The target is a lamin tail-like protein from Dyadobacter.

Target sequence: MKKRLSVLGAVLLSLFLFSYSCQDHQVPGEPPLLSTHELFYDSINGKCSFTTELEVLNIGTIPVTEYGVVFSAVGGGDGPFTDTPMVETHSKVIFDMPFSTGVKTKVGPQICTNNNYYRAYAILSNGTVVYAQTLHFTNL

Starting minibinder: QRFELQLGDNRVLSEEDYQEFMRDYREYQRQYGNSIQDFFQEQGQRYKQRFAERYGPITSLRLRIRQQ

The two are predicted to dock like this:
Amino acid sequence: MKKRLSVLGAVLLSLFLFSYSCQDHQVPGEPPLLSTHELFYDSINGKCSFTTELEVLNIGTIPVTEYGVVFSAVGGGDGPFTDTPMVETHSKVIFDMPFSTGVKTKVGPQICTNNNYYRAYAILSNGTVVYAQTLHFTNL
Amino acid sequence: QRFELQLGDNRVLSEEDYQEFMRDYREYQRQYGNSIQDFFQEQGQRYKQRFAERYGPITSLRLRIRQQ
């Protein structure tokens, strides 16, 4: 009598535990984390030809399909001048794959103007765009 | 706008070598009125070779555009 109730309780508890254990939670994807680094002029660059630098701090869990740095320049002709340049409307320097942690550099862009905003970006496989902090460049 | 002179590969330039470069730039600017980029374009390879003699082979000499 008591043994059958204990066996029934253990079976019911086991079924509950299996059901609970079989319920997978979908973990929301984690976006990447980037940082915008200051531009530099290399001794081998031509006039106004800068080297762009960014850092990938964390690659996240959502695949990145494109990454780089986006620019807004006074009189640039691409979208309005803004401290929040957008990949949809402004000029980009597109970095090479793969998207991996570390400091990355790419020669470009050519900047002959004295007032520029720029920030690192990543375009995710889900269509979301992630931006890092904006930096400002004045006076050449 | 601030500038910083850097060796490639994150090696540190001595204060003395930085001030040597900056003194020469200030004299160039006084004489010609030109930008630090113009100075660096004209003289950067000379300084790269000079610093390579002091620090060993270097891949580049970089002028970093610093935020205020």
């Amino acid at each position: 009598m008591k043994k059958r109730l204990s066996v029934l309780g253990a079976v019911l508890l086991s079924l509950f535990l299996f059901s609970y254990s079989c319920q997978d939670h979908q973990v929301p994807g984690e976006p990447p984390l980037l940082s915008t680094h200051e531009l530099f002029y290399d001794s081998i660059n031509g006039k106004c030809s800068f080297t762009t630098e960014l850092e990938v701090l964390n690659i996240g869990t959502i695949p990145v399909t494109e990454y780089g740095v986006v620019f807004s320049a006074v009189g640039g002709g691409d979208g309005p001048f803004t401290d929040t340049p957008m990949v949809e409307t402004h000029s980009k320097v597109i970095f090479d794959m793969p998207f991996s942690t570390g400091v990355k550099t790419k020669v470009g862009p050519q900047i002959c103007t004295n007032n520029n905003y720029y920030r690192a970006y990543a375009i995710l496989s889900n269509g979301t765009v992630v931006y890092a902090q904006t930096l400002h460049f004045t006076n050449l | 706008q601030r500038f910083e002179l850097q060796l490639g590969d994150n090696r540190v330039l001595s204060e003395e070598d930085y001030q040597e470069f900056m003194r020469d730039y200030r004299e160039y600017q006084r004489q010609y009125g030109n930008s630090i980029q113009d100075f660096f374009q004209e003289q950067g390879q000379r300084y790269k070779q000079r610093f390579a003699e002091r620090y060993g082979p270097i891949t580049s000499l970089r002028l970093r555009i610093r935020q205020q």

Every structure and binding effect described here is a computational prediction, not an experimental measurement.

Q41Y+R66K likely favors complex formation. In the binder's second helix, Q41 rests against the target's K47, and the broader tyrosine ring covers G46 as well. At loop position 66, lysine keeps the salt bridge that arginine made with the target's E38. The wider coverage is a plausible source of the gain, though the two changes are not separated. Both enter the working design.

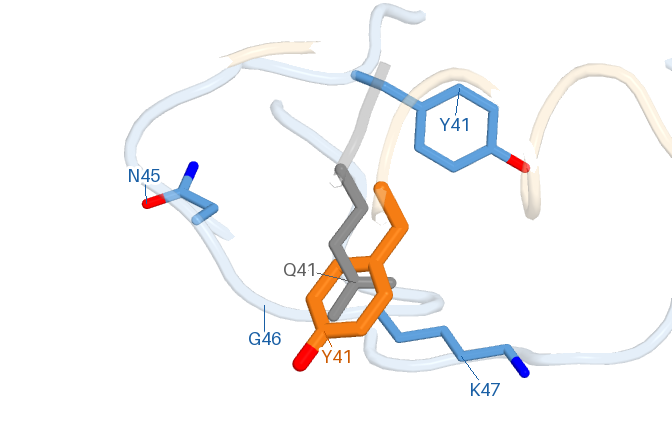
Q41Y beside the target's Y41, N45, G46 and K47, with the old side chain gray, the new one orange and target residues blue. Dashes in these pictures mark polar contacts in a single prediction; only those that persist from model to model count as bonds in the text.

D38E+R62M is likely a major setback. The binder's helical D38 forms a salt bridge with the target's K47, while the longer glutamate only grazes K47 and C48. On the binder's second strand, R62 lies against the target's F40 and pairs with its D42. Methionine touches both but has no charge to offer. Hydrogen bonds from the binder's Q37 and S60 also disappear, and the variant is dropped.

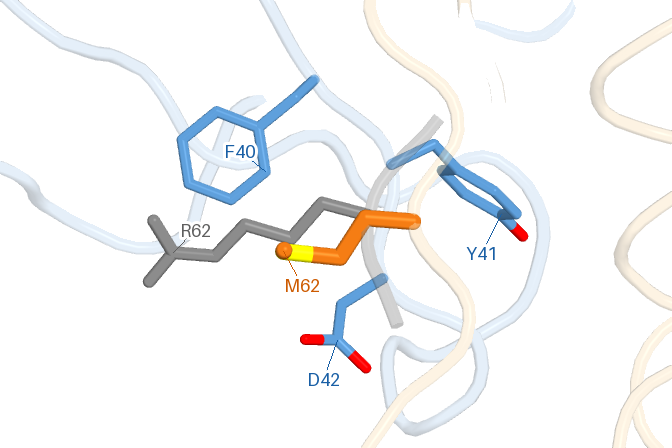
R62M with the target's F40, Y41 and D42.

For the Q45L+R64E variant, predicted affinity declines steeply, and no reliable bound structure emerges. The binder's strand residue R64 normally leans on the target's E38 and F40, hydrogen-bonds to the E38 backbone and forms a salt bridge with E53. A glutamate between those two acids would probably be repelled. Leucine at helix position 45, meanwhile, cannot make glutamine's hydrogen bond to the target's S43 backbone.

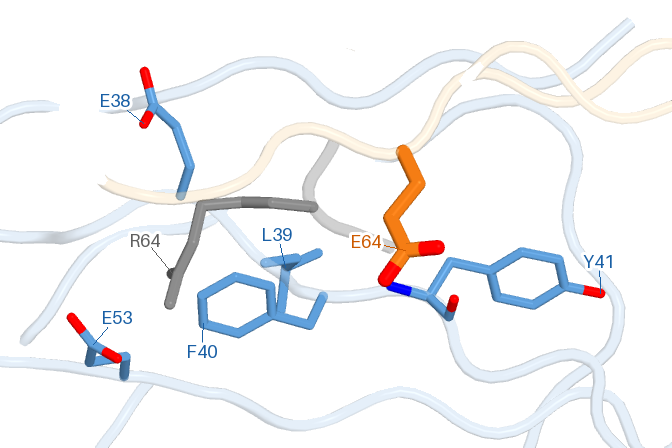
R64E with the target's E38, L39, F40, Y41 and E53.

Modelling L13V against the target places it above the working design. Neither leucine nor valine at this binder loop position makes lasting contact with the target, so the interface doesn't explain the gain. An effect on the binder's own fold is possible. V13 is carried forward.

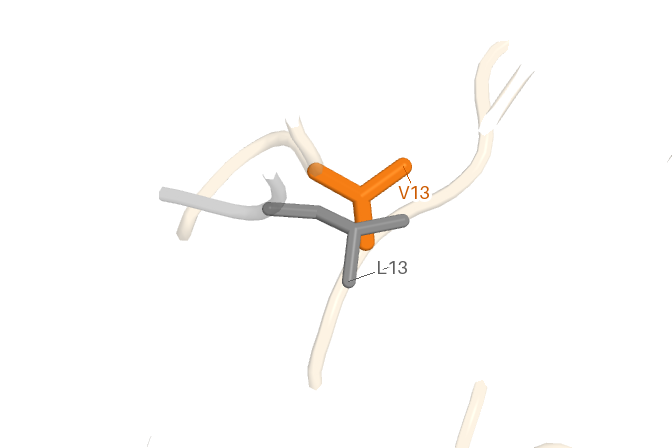
L13V, with no target residue near enough to draw.

L63R+K66E likely disfavors complex formation strongly, leaving the binder without a dependable placement. The binder's L63 pairs backbone to backbone with the target's Y41 and can rest against that residue, so arginine brings a charge to what is probably a greasy spot. Glutamate at 66 faces the target's E38 with a like charge where there was a salt bridge. Either could be responsible.

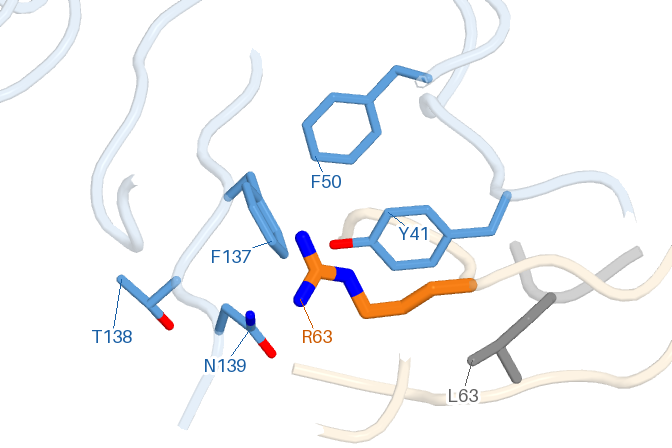
L63R laid onto the earlier design's pose, near the target's Y41, F50 and F137.

D38W+I65K is likely a setback. Tryptophan trades the binder's salt bridge to K47 for contact with the target's K47, C48 and C112. On the binder's strand, I65 nestles among the target's L39, Y41 and F137 and makes a backbone hydrogen bond to L39. Lysine retains only the F137 contact, suggesting that this hydrophobic patch suits a branched, nonpolar side chain. The binder's Q1 also loosens its hold on the target's T138.

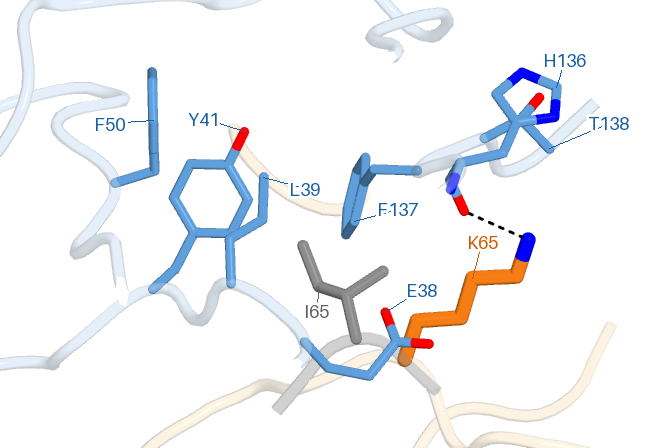
I65K with target residues including L39, Y41, F50 and F137.

For the Y41Q+Q67H variant, computed affinity declines. Restoring glutamine at binder position 41 adds a hydrogen bond to the target's K47 backbone but uncovers G46. Near the binder's tail, histidine still touches the target's L135 and hydrogen-bonds to E38, yet misses the bond Q67 made to the H136 backbone. New contacts from both ends of the binder apparently don't compensate.

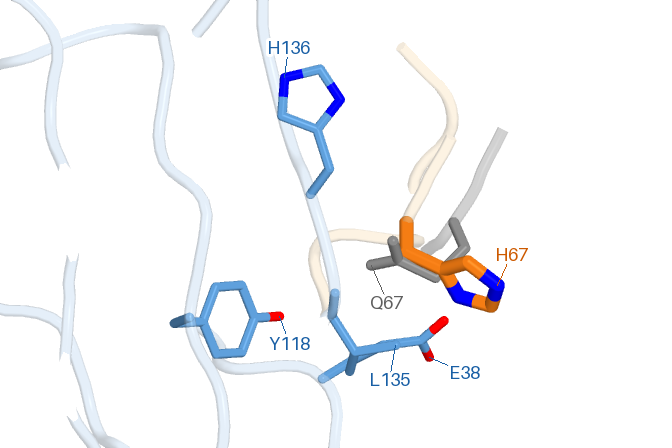
Q67H with the target's E38, Y118, L135 and H136.

Y41Q+G44Y is predicted to sit about level with the working design. This time the binder's Q41 hydrogen-bonds to the backbone of the target's D42 and N45. Tyrosine at helix position 44 reaches the target's S43, where glycine had no stable contact, and the binder's Q37 swaps its bond to the target's Y41 for backbone bonds nearby. Gains and losses may cancel, and neither change is kept.

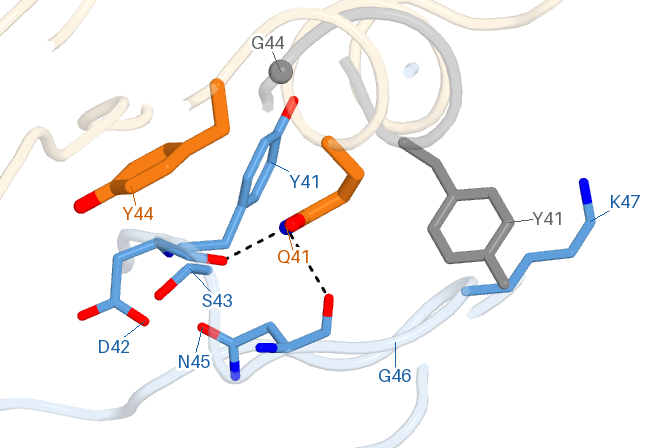
Y41Q+G44Y with the target's Y41, D42, S43, N45, G46 and K47.

L61M+R64Q likely works heavily against complex formation, and the model finds no convincing way to dock it. The binder's L61 bonds to the target's S43 through its backbone, which methionine could in principle also do. Glutamine at 64, however, cannot form the salt bridge to the target's E53. Together with the R64E variant, this hints that the positive charge matters, although both had a second change.

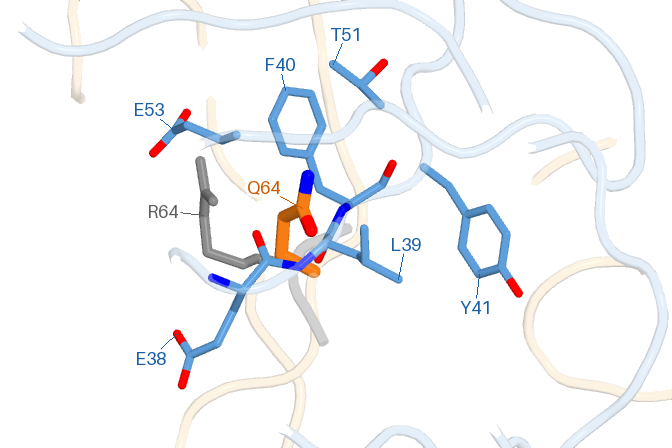
R64Q laid onto the earlier design's pose, near the target's E38, F40, T51 and E53.

Q45T+R62V is likely a large step backward. The short threonine at binder position 45 no longer reaches the target's S43 backbone. Valine at 62 touches the target's F40 and D42, but without the salt bridge. The disturbance extends along the binder, where R64 and Q67 both lose contacts with the target's E38.

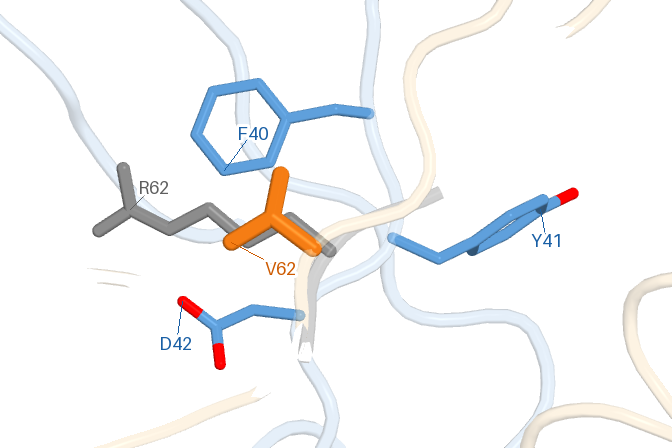
R62V with the target's F40, Y41 and D42.

For the F40V+L63F variant, expected affinity falls sharply. The binder's helical F40 spans the target's Y41, D42 and S43, and the smaller valine loses D42. Phenylalanine at 63 preserves the backbone pairing with the target's Y41 but not leucine's side-chain contact, and the binder's Q45 lets go of the target's S43. Both replacements are hydrophobic, so shape seems to count here too.

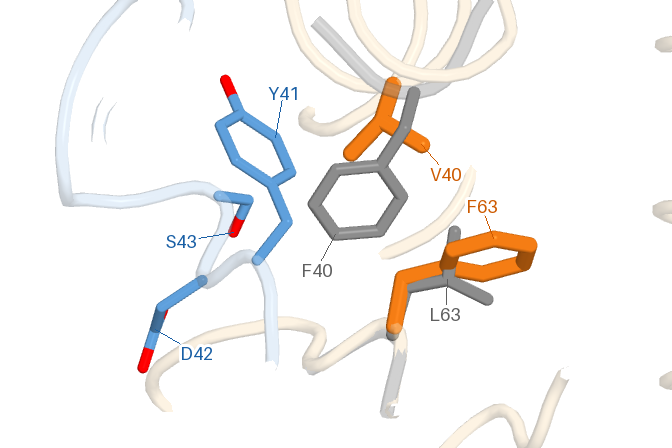
F40V+L63F with the target's Y41, D42 and S43.

The prediction for R62Y puts it far below the working design. Tyrosine lies against the target's F40 and D42 but forfeits the salt bridge, and the binder's neighboring L61 loses a hydrogen bond to the target's S43. This change comes alone, so the cost belongs to position 62. Covering the surface appears to be no substitute for pairing with D42's charge.

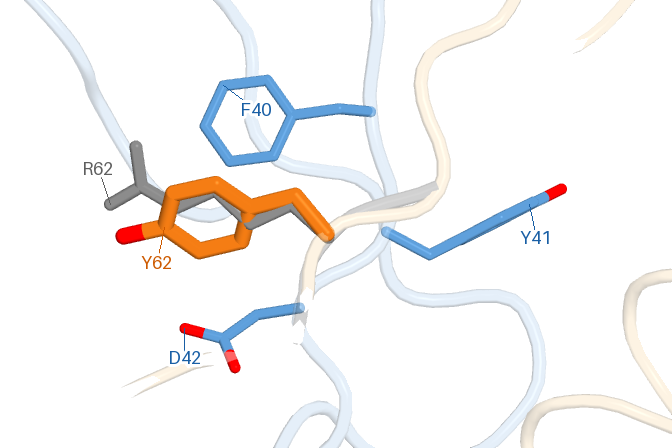
R62Y with the target's F40, Y41 and D42.

R62F+K66R likely disfavors complex formation by a wide margin. Arginine at binder position 66 maintains the salt bridge to the target's E38, which points suspicion at the phenylalanine. Like tyrosine, it touches the target's F40 and D42 without pairing charges. The binder's S60 and L61 each lose a hydrogen bond too.

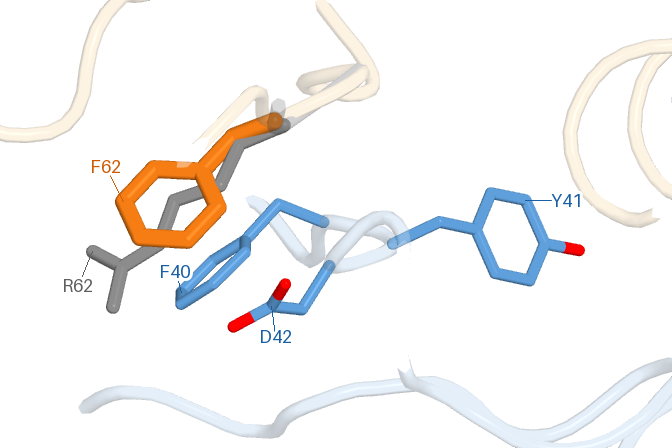
R62F with the target's F40, Y41 and D42.

S60Y+R62W is likely a severe setback, with no trustworthy complex to inspect. In the working design, the binder's loop residue S60 hydrogen-bonds to the target's D42 while R62 supplies the opposite charge. Two bulky rings replace both of that aspartate's polar partners and may also crowd the site.

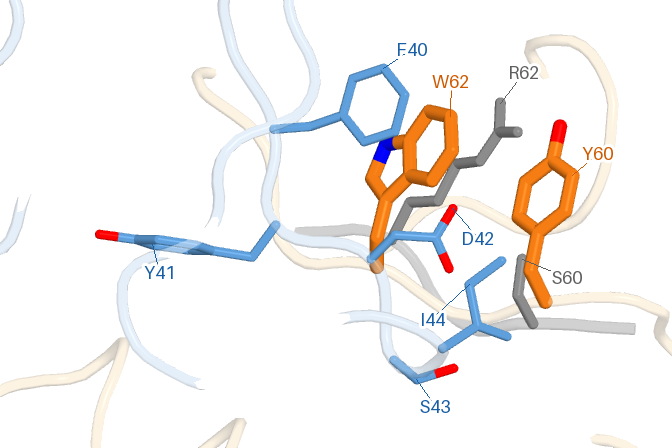
S60Y+R62W laid onto the earlier design's pose, beside target residues F40 through I44.

For the D38N+G44A variant, predicted affinity improves. Asparagine is about the size of aspartate and holds the target's K47 with a hydrogen bond, so a salt bridge seems optional here. Alanine at 44 just brushes the target's S43, but it generally stabilizes a helix better than glycine, which may help. The binder's R62 gains packing against the target's D42, while Q45 loses its bond to the target's S43. Both changes join the working design, their individual shares unknown.

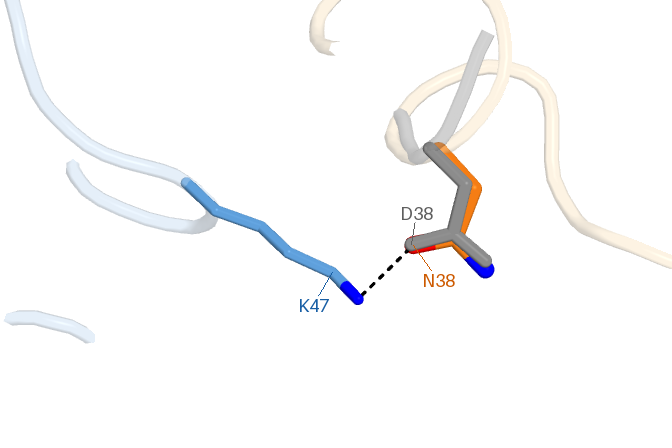
D38N with the target's K47.

Modelling S35N+K48I places it roughly even with the working design. Before and after, binder loop position 35 only skims the target's N139, and helix position 48 only skims its S43. The binder's N34 picks up contact with the target's L140, while S60 loses its bond to the target's D42. Such peripheral positions seem to have little leverage, and the working design stays as it is.

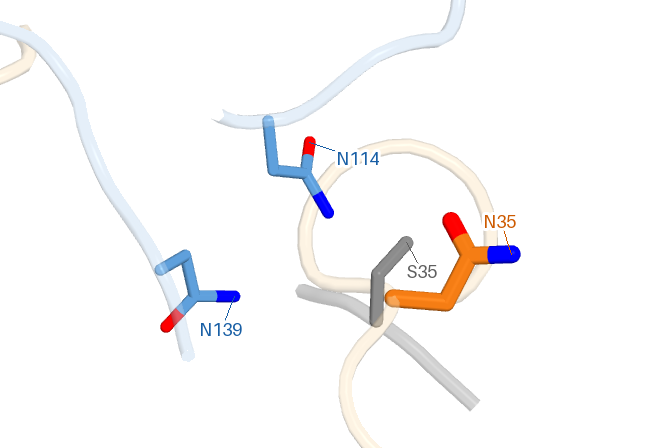
S35N with the target's N114 and N139.

Y41L+L63T likely hinders complex formation considerably. Leucine at binder position 41 touches the target's Y41 and K47 instead of G46 and K47, and the binder's N38 loses its hydrogen bond to K47. Threonine at 63 keeps the backbone pairing with the target's Y41, though it is smaller and more polar than leucine. The contacts alone don't clearly account for so large a drop.

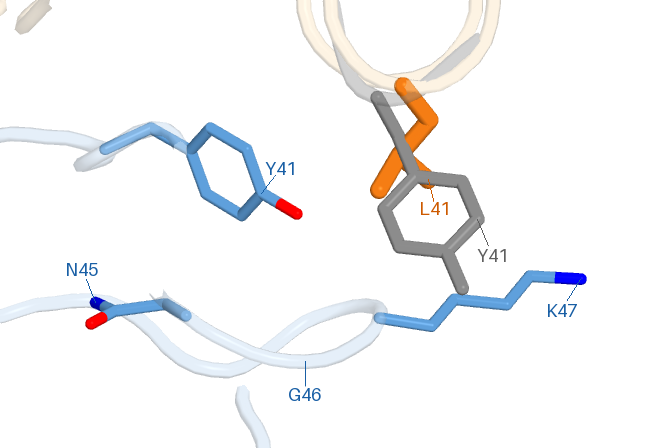
The binder's Y41L with the target's Y41, N45, G46 and K47.

N38R+L63K is likely a serious setback, and its bound position is too uncertain to interpret. Arginine at binder position 38 replaces a hydrogen-bond partner for the target's K47 with a like charge. Lysine at 63 puts a long, charged chain on the strand beside the target's Y41. Repulsion, poor fit or both could be at work.

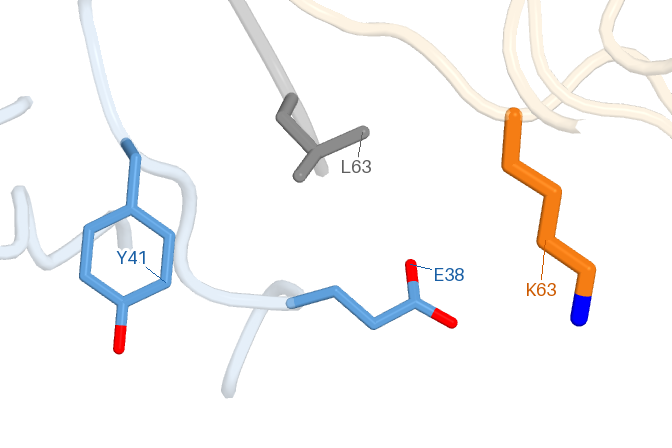
L63K laid onto the earlier design's pose, near the target's E38 and Y41.

The best design overall carries L13V+D38N+Q41Y+G44A+R66K. It is predicted to bind far better than the starting design, with a confidently modelled interface.

Final sequence: QRFELQLGDNRVVSEEDYQEFMRDYREYQRQYGNSIQNFFYEQAQRYKQRFAERYGPITSLRLRIKQQ

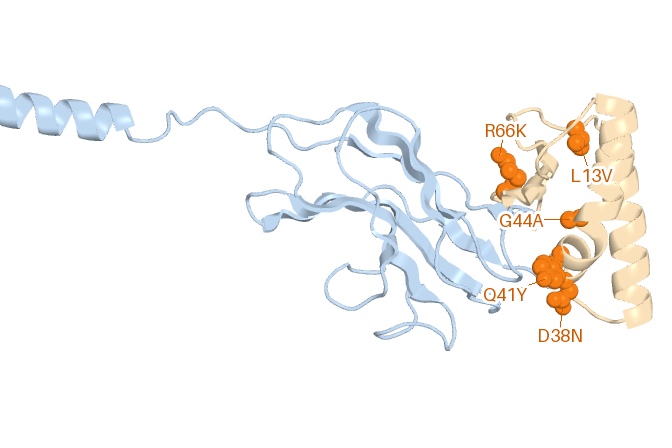
The final complex, with the target pale blue, the binder pale orange and side chains that differ from the start as orange spheres.

The predictions favor a binder that lays a strand along the target's L39 to S43, pairing backbones through binder positions 61, 63 and 65. Positive side chains should meet the target's acids: arginine at 62 for D42, arginine at 64 for E53, and lysine or arginine at 66 for E38. The case for R62 is the clearest, since a lone replacement is so costly. Between these charges, the models prefer leucine at 63 and isoleucine at 65, the latter against the target's L39, Y41 and F137.

On the binder's helix, they favor phenylalanine at 40 across the target's Y41 to S43, and a short polar residue at 38 and tyrosine at 41 around its K47. Alanine at 44 and valine at 13 accompany gains with little or no target contact. The binder's S60 and Q67 add hydrogen bonds to the target's D42 and H136.

What to avoid, judging mostly from paired changes, is an uncharged residue at binder position 62 or 64, an acid at 64 or 66, a positive charge at 38, 63 or 65, and a departure from leucine's shape at 63.